A tryptophan on a short helix, with a lysine as its neighbor, marks the site on the Moorella S4 domain protein against which this antibody Fv was designed. Every structure and outcome described here was predicted by computation, and none comes from an assay.

Target sequence: MPHPAGKDQYRTGKQPARCLKGLIMPSKNVPITTPSIRLDQFLKWAGIAATGGQAKAMIAGGLVRVNGQTEKRRSHPIGPGDEVEVKGDSYKLTAAPVD

Starting Fv: VH: EVQLVQSGAEVKKPGASVKVSCKASGYTFTAHGIYWVRQAPGQGLEWIGEINPSLGNPNFNEKFKSRATLTVDTSTSTAYLELSSLRSEDTAVYYCARPGPKPYWGQGTLVTVSS VL: DIQMTQSPSSLSASVGDRVTITCKASQNIDDFLAWFQQKPGKAPKGLIYSASSLQSGVPSRFSGSGSGTDFTLTISSLQPEDFATYYCQQDFDPPLTFGQGTKVEIK

Folding the sequences together gives this model.
Amino acid sequence: MPHPAGKDQYRTGKQPARCLKGLIMPSKNVPITTPSIRLDQFLKWAGIAATGGQAKAMIAGGLVRVNGQTEKRRSHPIGPGDEVEVKGDSYKLTAAPVD
Amino acid sequence: EVQLVQSGAEVKKPGASVKVSCKASGYTFTAHGIYWVRQAPGQGLEWIGEINPSLGNPNFNEKFKSRATLTVDTSTSTAYLELSSLRSEDTAVYYCARPGPKPYWGQGTLVTVSS
Amino acid sequence: DIQMTQSPSSLSASVGDRVTITCKASQNIDDFLAWFQQKPGKAPKGLIYSASSLQSGVPSRFSGSGSGTDFTLTISSLQPEDFATYYCQQDFDPPLTFGQGTKVEIK
Repeated sequence: MPHPAGKDQYRTGKQPARCLKGLIMPSKNVPITTPSIRLDQFLKWAGIAATGGQAKAMIAGGLVRVNGQTEKRRSHPIGPGDEVEVKGDSYKLTAAPVD
Repeated sequence: EVQLVQSGAEVKKPGASVKVSCKASGYTFTAHGIYWVRQAPGQGLEWIGEINPSLGNPNFNEKFKSRATLTVDTSTSTAYLELSSLRSEDTAVYYCARPGPKPYWGQGTLVTVSS
Repeated sequence: DIQMTQSPSSLSASVGDRVTITCKASQNIDDFLAWFQQKPGKAPKGLIYSASSLQSGVPSRFSGSGSGTDFTLTISSLQPEDFATYYCQQDFDPPLTFGQGTKVEIK
């Protein structure tokens, strides 16, 4: 079983962050008022997941990418400038004025 | 700043329907979910459902699923709750809310159902 | 459905007292627990989210703790403006459910 991390110069079938055929992915800006937010809370509060449990299941199931990398840690912090992809939709976190 | 402003109080007969509006301002309407919660007089809080304004798919408390409709109008940044086949036990203050690290609530809409 | 049970249903305390309210979930909800304050005729106001995170603008005398099934809201030094009913709410699985409320009265 080969496990050379990063040594596979040909990851055939892997296309990070682009599930579309070379078109610019649709993106939605999502402003946040804090320096960071947990990934599971972001999915929930942005309305991508209906509950924290759903967000947890989506993340653990490998359905969520952060900056092109699959993220399985529900508590992973994200903030302005980060991009989250979920099932072909893209969300760009932006800074908003503090309420 | 973020505001959720709801429509005014309603008085209805049993069997009628009511539609409560919730106009949002001060934020990107499609970036956040909207919850609907009610509170009968002297009682606790009860979740009715939620809607994602971007996707348009509501989720309901099963108790209300057959009688409740949640919609949004993104051009006016307004969410709506419609509740049909009203009964006296539906008398309550109905709230919309935007969840988050700083949640925002509408001022509430009293719906009174009496014969 | 996940049931949320608060204790006590009501309490009376003096200004300056430490007040503790508990909330028990009928199953594990991790840290997906929020606390709200509600005064008569007003909408609820968020106090705590994710079990222990203080909402912006909420006085530091409020704190939350717990995970799994057992949660606590603490007011370290009760103030006259803390007369209210307090609710816990789980956001782990639908339907989202609230505790029955704890009414705090000042002697």

Antibody residues carry H: or L: for the heavy or light chain, and target residues have no prefix. Numbering runs sequentially along each chain.

In the starting model, H:Pro101 and L:Tyr49 rested against that tryptophan, Trp45, while L:Asp91 formed a salt bridge with Lys44. Aspartates in CDR-L1 faced a basic patch of Arg38, Lys56 and Arg74, and CDR-L3 followed the target from Thr51 to Gly53. Each variant was made from the best design so far, the incumbent, and compared with it.

H:Pro101→Met lowered predicted affinity. The CDR-H3 proline had lain against Trp45, and the methionine variant could not be placed reliably. A compact ring that also restrains the loop probably suited the indole better than a flexible chain did.

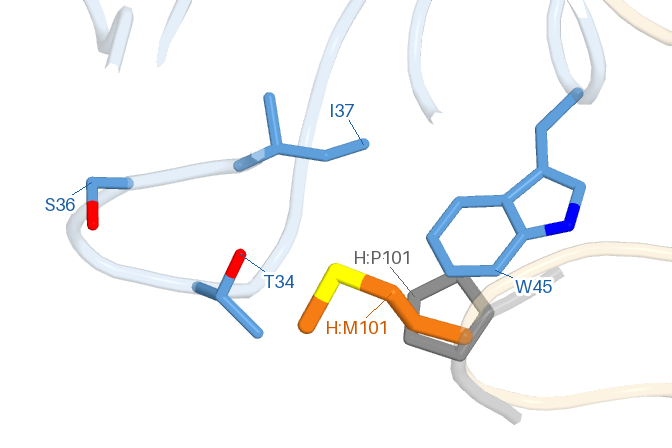
H:Pro101→Met, laid onto the earlier pose near Thr34, Ile37 and Trp45, with the old side chain gray, the new one orange and target residues blue. Only one of the repeated predictions is pictured each time, with dashes for its possible hydrogen bonds; the text counts only contacts that most of the models share.

With L:Phe32→Tyr, predicted affinity rose, and this variant became the incumbent. The phenylalanine in CDR-L1 had nestled among Asp40, Gly52 and Arg74. Tyrosine kept that packing, reached Lys56, and added hydrogen bonds to Asp40, Arg74 and the Gly52 backbone. A hydroxyl can both donate and accept hydrogen bonds, so it likely satisfied polar groups already surrounding the ring.

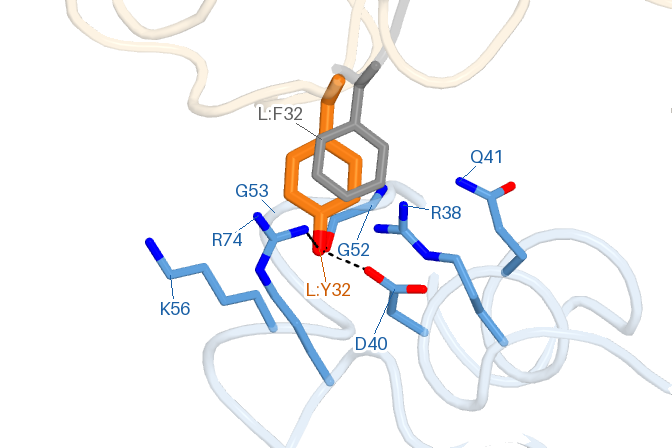
L:Phe32→Tyr among Asp40, Gly52, Lys56 and Arg74.

Combining H:Ala31→Leu with L:Tyr32→Leu made predicted affinity fall sharply. The CDR-H1 alanine had held no steady contact, whereas the tyrosine had supplied both packing and hydrogen bonds. Losing the tyrosine is the likelier cause, but no dependable structure emerged and the mutations were not tried separately.

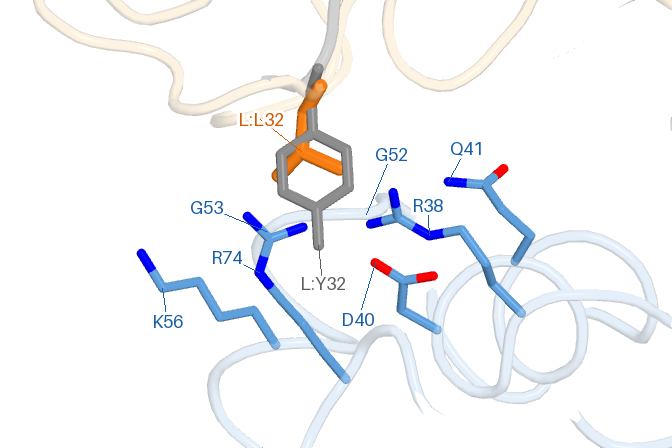
L:Tyr32→Leu with Asp40, Gly52, Lys56 and Arg74.

H:Asn59→Tyr left predicted affinity about level and was not kept. Either side chain at this CDR-H2 position leaned on Ala50, and the larger ring found no additional partner.

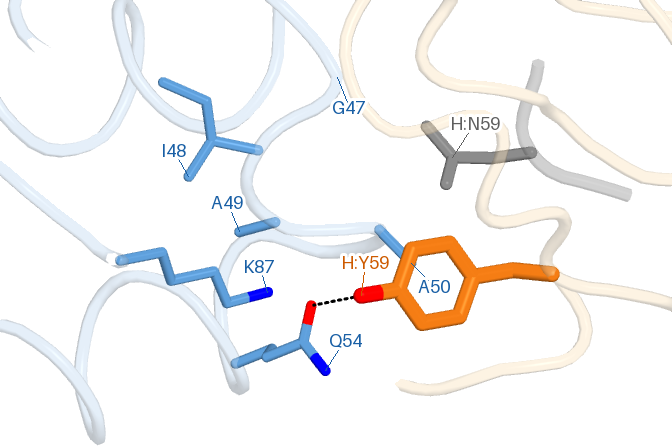
H:Asn59→Tyr beside the target stretch from Gly47 to Ala50.

After H:Leu55→Met, predicted affinity was essentially unchanged, so leucine stayed. It had made no lasting contact from CDR-H2, and methionine only grazed Asp89, whose charge offers little to a nonpolar chain.

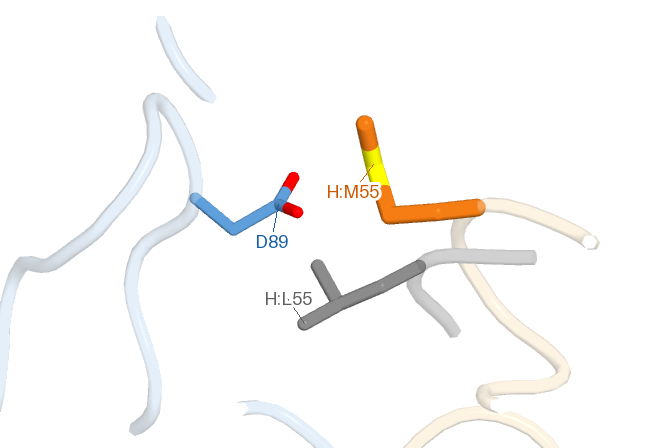
H:Leu55→Met near Asp89, with the earlier binder laid onto the new pose.

L:Asp91→Trp brought a steep fall in predicted affinity. The CDR-L3 aspartate had paired with Lys44 and hydrogen-bonded to the Gly52 backbone. The variant had no trustworthy binding geometry, plausibly because tryptophan removed the charge and crowded a place where the two backbones met.

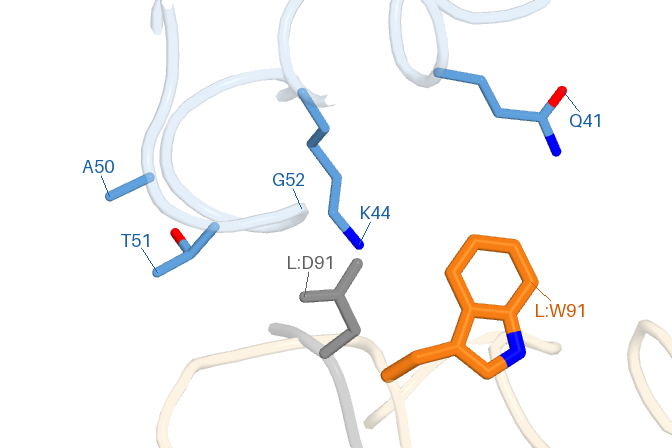
L:Asp91→Trp with Gln41, Lys44, Thr51 and Gly52.

H:Gly100→Leu caused predicted affinity to fall. The CDR-H3 glycine had only brushed Trp45. Leucine pressed against both Lys44 and Trp45, but L:Tyr49 lost its hold on the tryptophan. The added bulk may have displaced better packing than it provided.

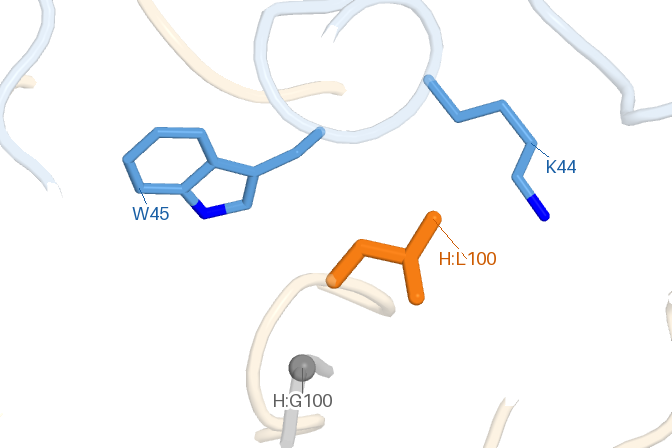
H:Gly100→Leu next to Lys44 and Trp45.

With L:Asp91→Gln, predicted affinity fell far below the incumbent's. Glutamine can still form hydrogen bonds, but it is longer than aspartate and cannot make the salt bridge to Lys44. No convincing complex was obtained, suggesting that polarity alone was not enough here.

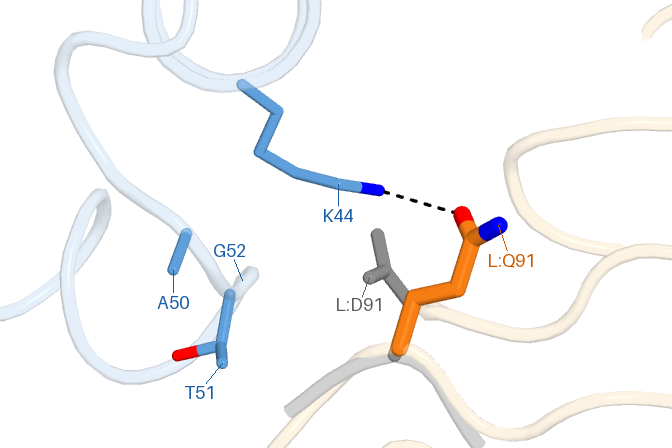
L:Asp91→Gln near Lys44, Ala50, Thr51 and Gly52.

The pair L:Asp31→Ser and L:Asp93→Arg hardly moved predicted affinity and was set aside. Serine gave up the salt bridges to Arg38 and Arg74, while position L:93 skimmed Thr51 before and after. Some L:Tyr32 contacts also slipped, but L:Asp30 picked up Arg74, so a neighboring acid may have covered for the missing one.

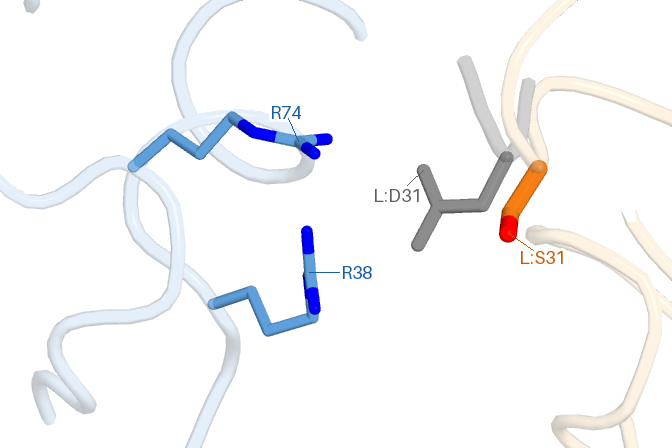
L:Asp31→Ser with Arg38 and Arg74.

When L:Asp91→Glu was joined by L:Phe92→Asp, predicted affinity dropped steeply. The original residues had held Lys44 and bonded backbone to backbone with Gly52 and Gly53, with the phenyl ring against Gly53. The variant could not be positioned with confidence. Keeping a negative charge at L:91 was insufficient in this pair, although the longer acid, the lost ring or both could have been responsible.

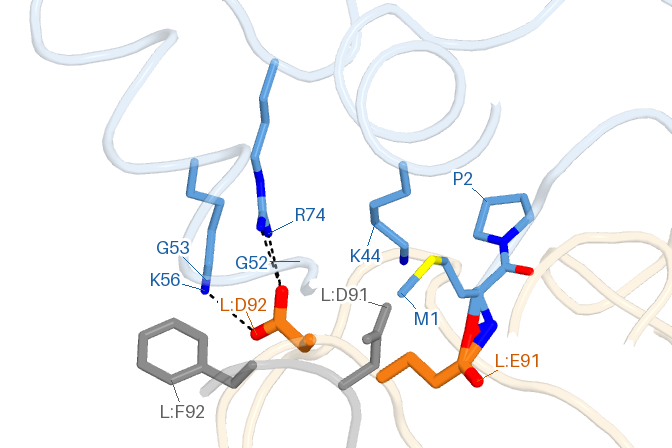
L:Asp91→Glu and L:Phe92→Asp near Lys44, Gly52, Gly53 and Lys56.

L:Asp30→Glu made no appreciable difference to predicted affinity, and the incumbent stood. The longer CDR-L1 acid retained the salt bridge to Lys56 and added one to Arg74. Meanwhile, L:Tyr32 drew away from Lys56, and hydrogen bonds from H:Tyr35 to Lys44 and from L:Asp91 to Gly52 were lost, perhaps cancelling the gain.

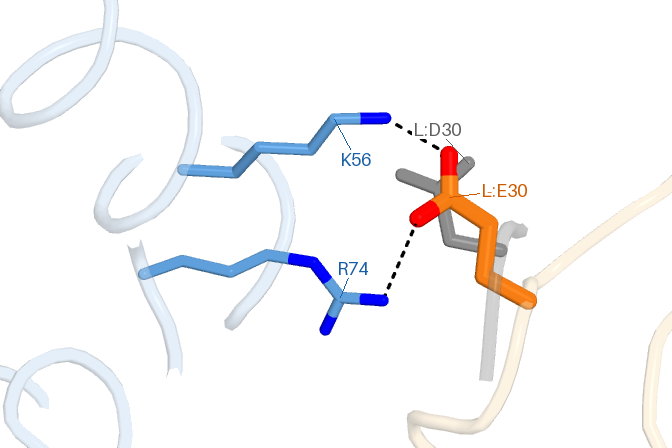
L:Asp30→Glu beside Lys56 and Arg74.

The framework mutation L:Tyr49→Arg sent predicted affinity sharply down. Tyrosine had packed against Trp45, and the arginine variant yielded no reliable arrangement. It probably suffered from losing an aromatic partner for the indole, and perhaps from bringing positive charge toward an already basic site.

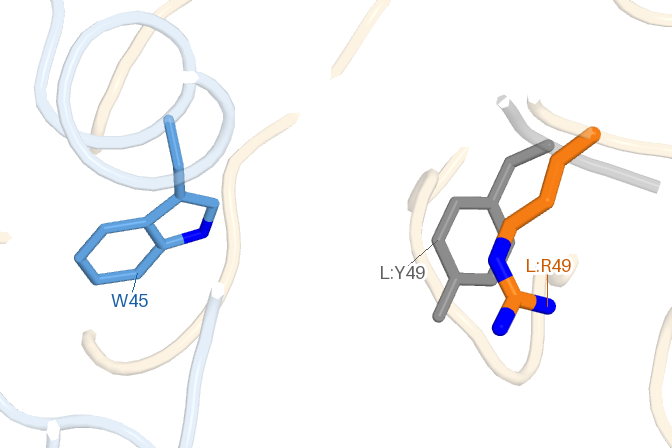
L:Tyr49→Arg beside Trp45.

Together, H:Gly100→Ser and L:Phe92→Leu lowered predicted affinity. Serine lost glycine's faint touch on Trp45. Leucine preserved the backbone bond to Gly53, but not the packing there or the bond to Thr51. The antibody also shifted on the target, and H:Asn59 left Ala50. Neither mutation could be blamed alone.

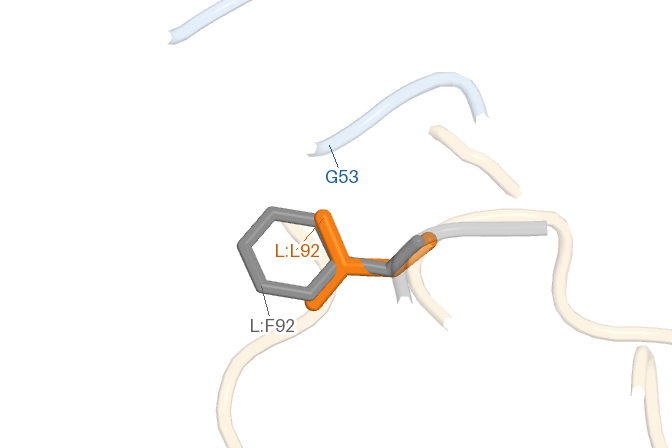
L:Phe92→Leu next to Gly53.

L:Pro94→Lys raised predicted affinity and joined L:Tyr32 in the incumbent. Both proline and lysine sat against Thr51 from CDR-L3, and a few contacts elsewhere disappeared, including that of L:Leu96 with Thr51. The contacts did not explain this gain.

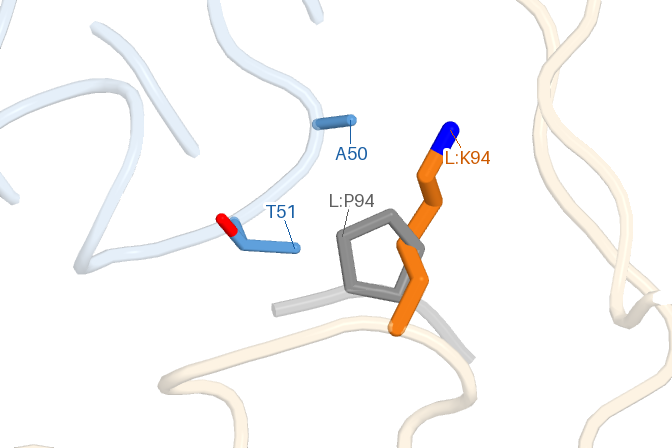
L:Pro94→Lys near Ala50 and Thr51.

With H:Glu50→Val and H:Gly100→Met, predicted affinity fell. Valine lost the CDR-H2 glutamate's glancing contacts around Ala50, while methionine reached Gln41 and Lys44. The surroundings rearranged: H:His32 engaged Trp45 and H:Thr28 met Pro31, but H:Pro99 left Trp45, L:Tyr49 left Gln41 and H:Ser54 released Lys28. The result fitted a preference for glycine at H:100, though the valine may have contributed.

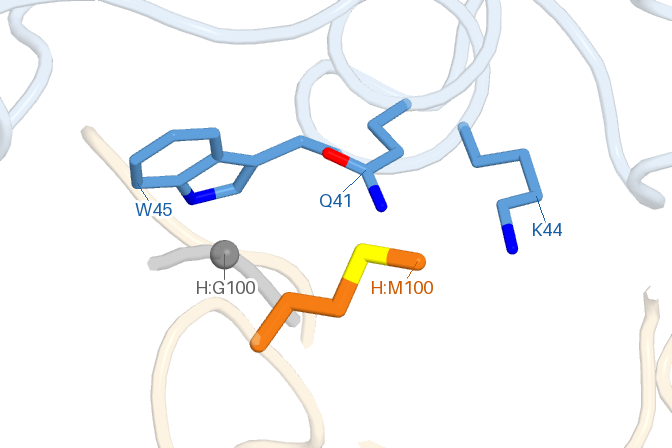
H:Gly100→Met with Gln41, Lys44 and Trp45.

H:Gly33→Ala with L:Ser50→Val produced a rise in predicted affinity, and both were carried forward. In CDR-H1, alanine kept the backbone hydrogen bond to Trp45 but lost the one to Ala46. In CDR-L2, valine exchanged a hydrogen bond to Gln41 for packing against Arg38 and Gln41, and nearby L:Asp30 settled against Lys56. Long polar side chains have nonpolar stems that valine can cover, which may have helped, but neither mutation was tested alone.

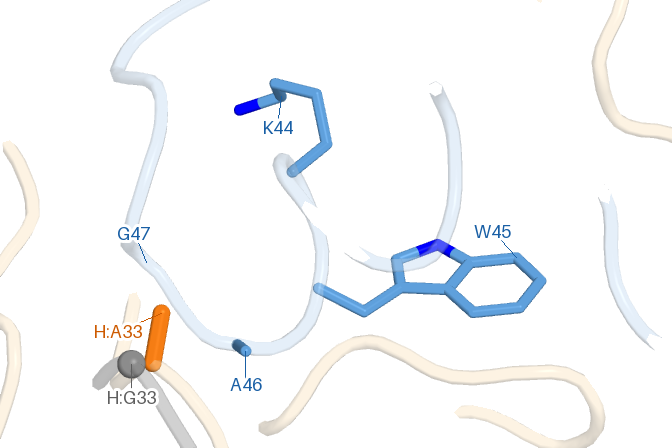
H:Gly33→Ala alongside Lys44, Trp45, Ala46 and Gly47.

L:Tyr32→Asp led to a large fall in predicted affinity. Aspartate formed salt bridges with Lys44 and Arg74, but it sat close to the like charge of Asp40 and gave up the tyrosine's hydrogen-bond network and most of its packing. L:Asp31 also lost Arg74, which paired with L:Asp30 instead. Repulsion and the missing ring probably outweighed the new ion pairs.

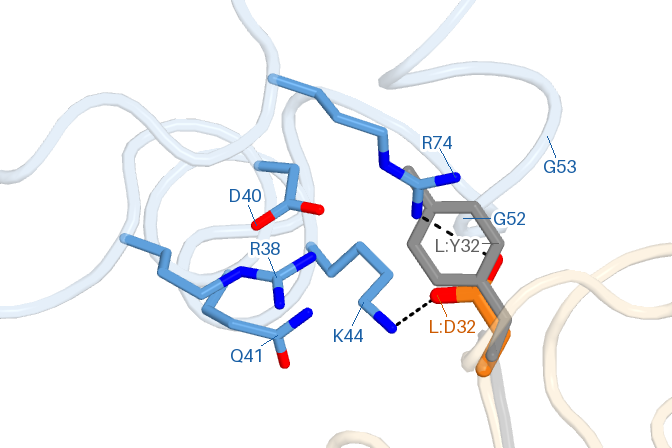
L:Tyr32→Asp among Asp40, Lys44, Gly52 and Arg74.

Under H:Tyr35→Leu, predicted affinity held steady, and the mutation was not adopted. By then this CDR-H1 tyrosine was only in marginal contact with Lys44, so apparently little was lost when leucine failed to reach the target.

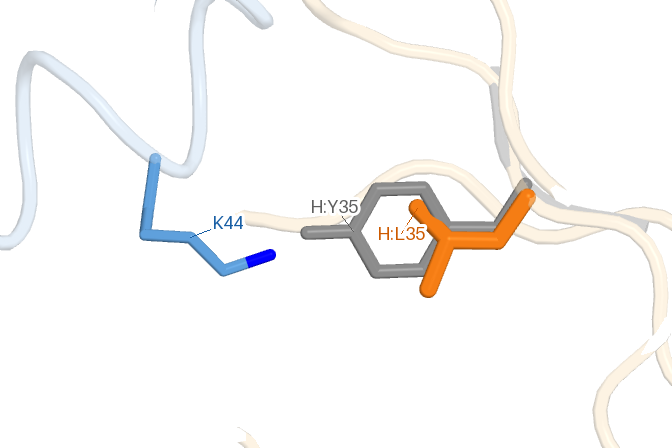
H:Tyr35→Leu near Lys44.

The best design overall carried H:Gly33→Ala, L:Phe32→Tyr, L:Ser50→Val and L:Pro94→Lys. Its predicted affinity was far above that of the starting Fv, and its interface was modelled with confidence.

Final Fv: VH: EVQLVQSGAEVKKPGASVKVSCKASGYTFTAHAIYWVRQAPGQGLEWIGEINPSLGNPNFNEKFKSRATLTVDTSTSTAYLELSSLRSEDTAVYYCARPGPKPYWGQGTLVTVSS VL: DIQMTQSPSSLSASVGDRVTITCKASQNIDDYLAWFQQKPGKAPKGLIYVASSLQSGVPSRFSGSGSGTDFTLTISSLQPEDFATYYCQQDFDKPLTFGQGTKVEIK

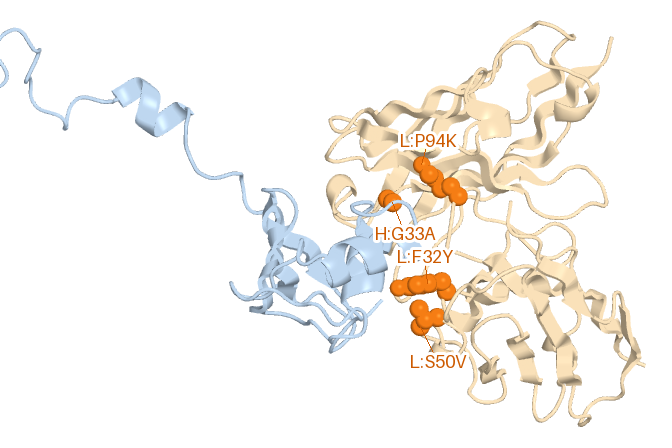
The whole final complex, with the target pale blue, the binder pale orange and the side chains that differ from the start as orange spheres.

Against this target, the predictions favored an interface anchored by the light chain. They preferred tyrosine at L:32, with its ring and hydroxyl among Asp40, Gly52 and Arg74, and a short acid at L:91 facing Lys44. Trp45 was best served by the rings of L:Tyr49 and H:Pro101, with glycine leaving room at H:100. Lysine was preferred to proline at L:94 for reasons that remained unclear. Phenylalanine at L:92 against Gly53, valine at L:50 against Arg38 and Gln41, and alanine at H:33 were also favored, though only on the evidence of paired mutations.

The substitutions tried at H:35, H:55, H:59, L:30, L:31 and L:93 mattered little. The predictions argued against removing the rings around Trp45, adding bulk at H:100, neutralizing L:91, or placing an acid beside Asp40, however basic the surrounding surface.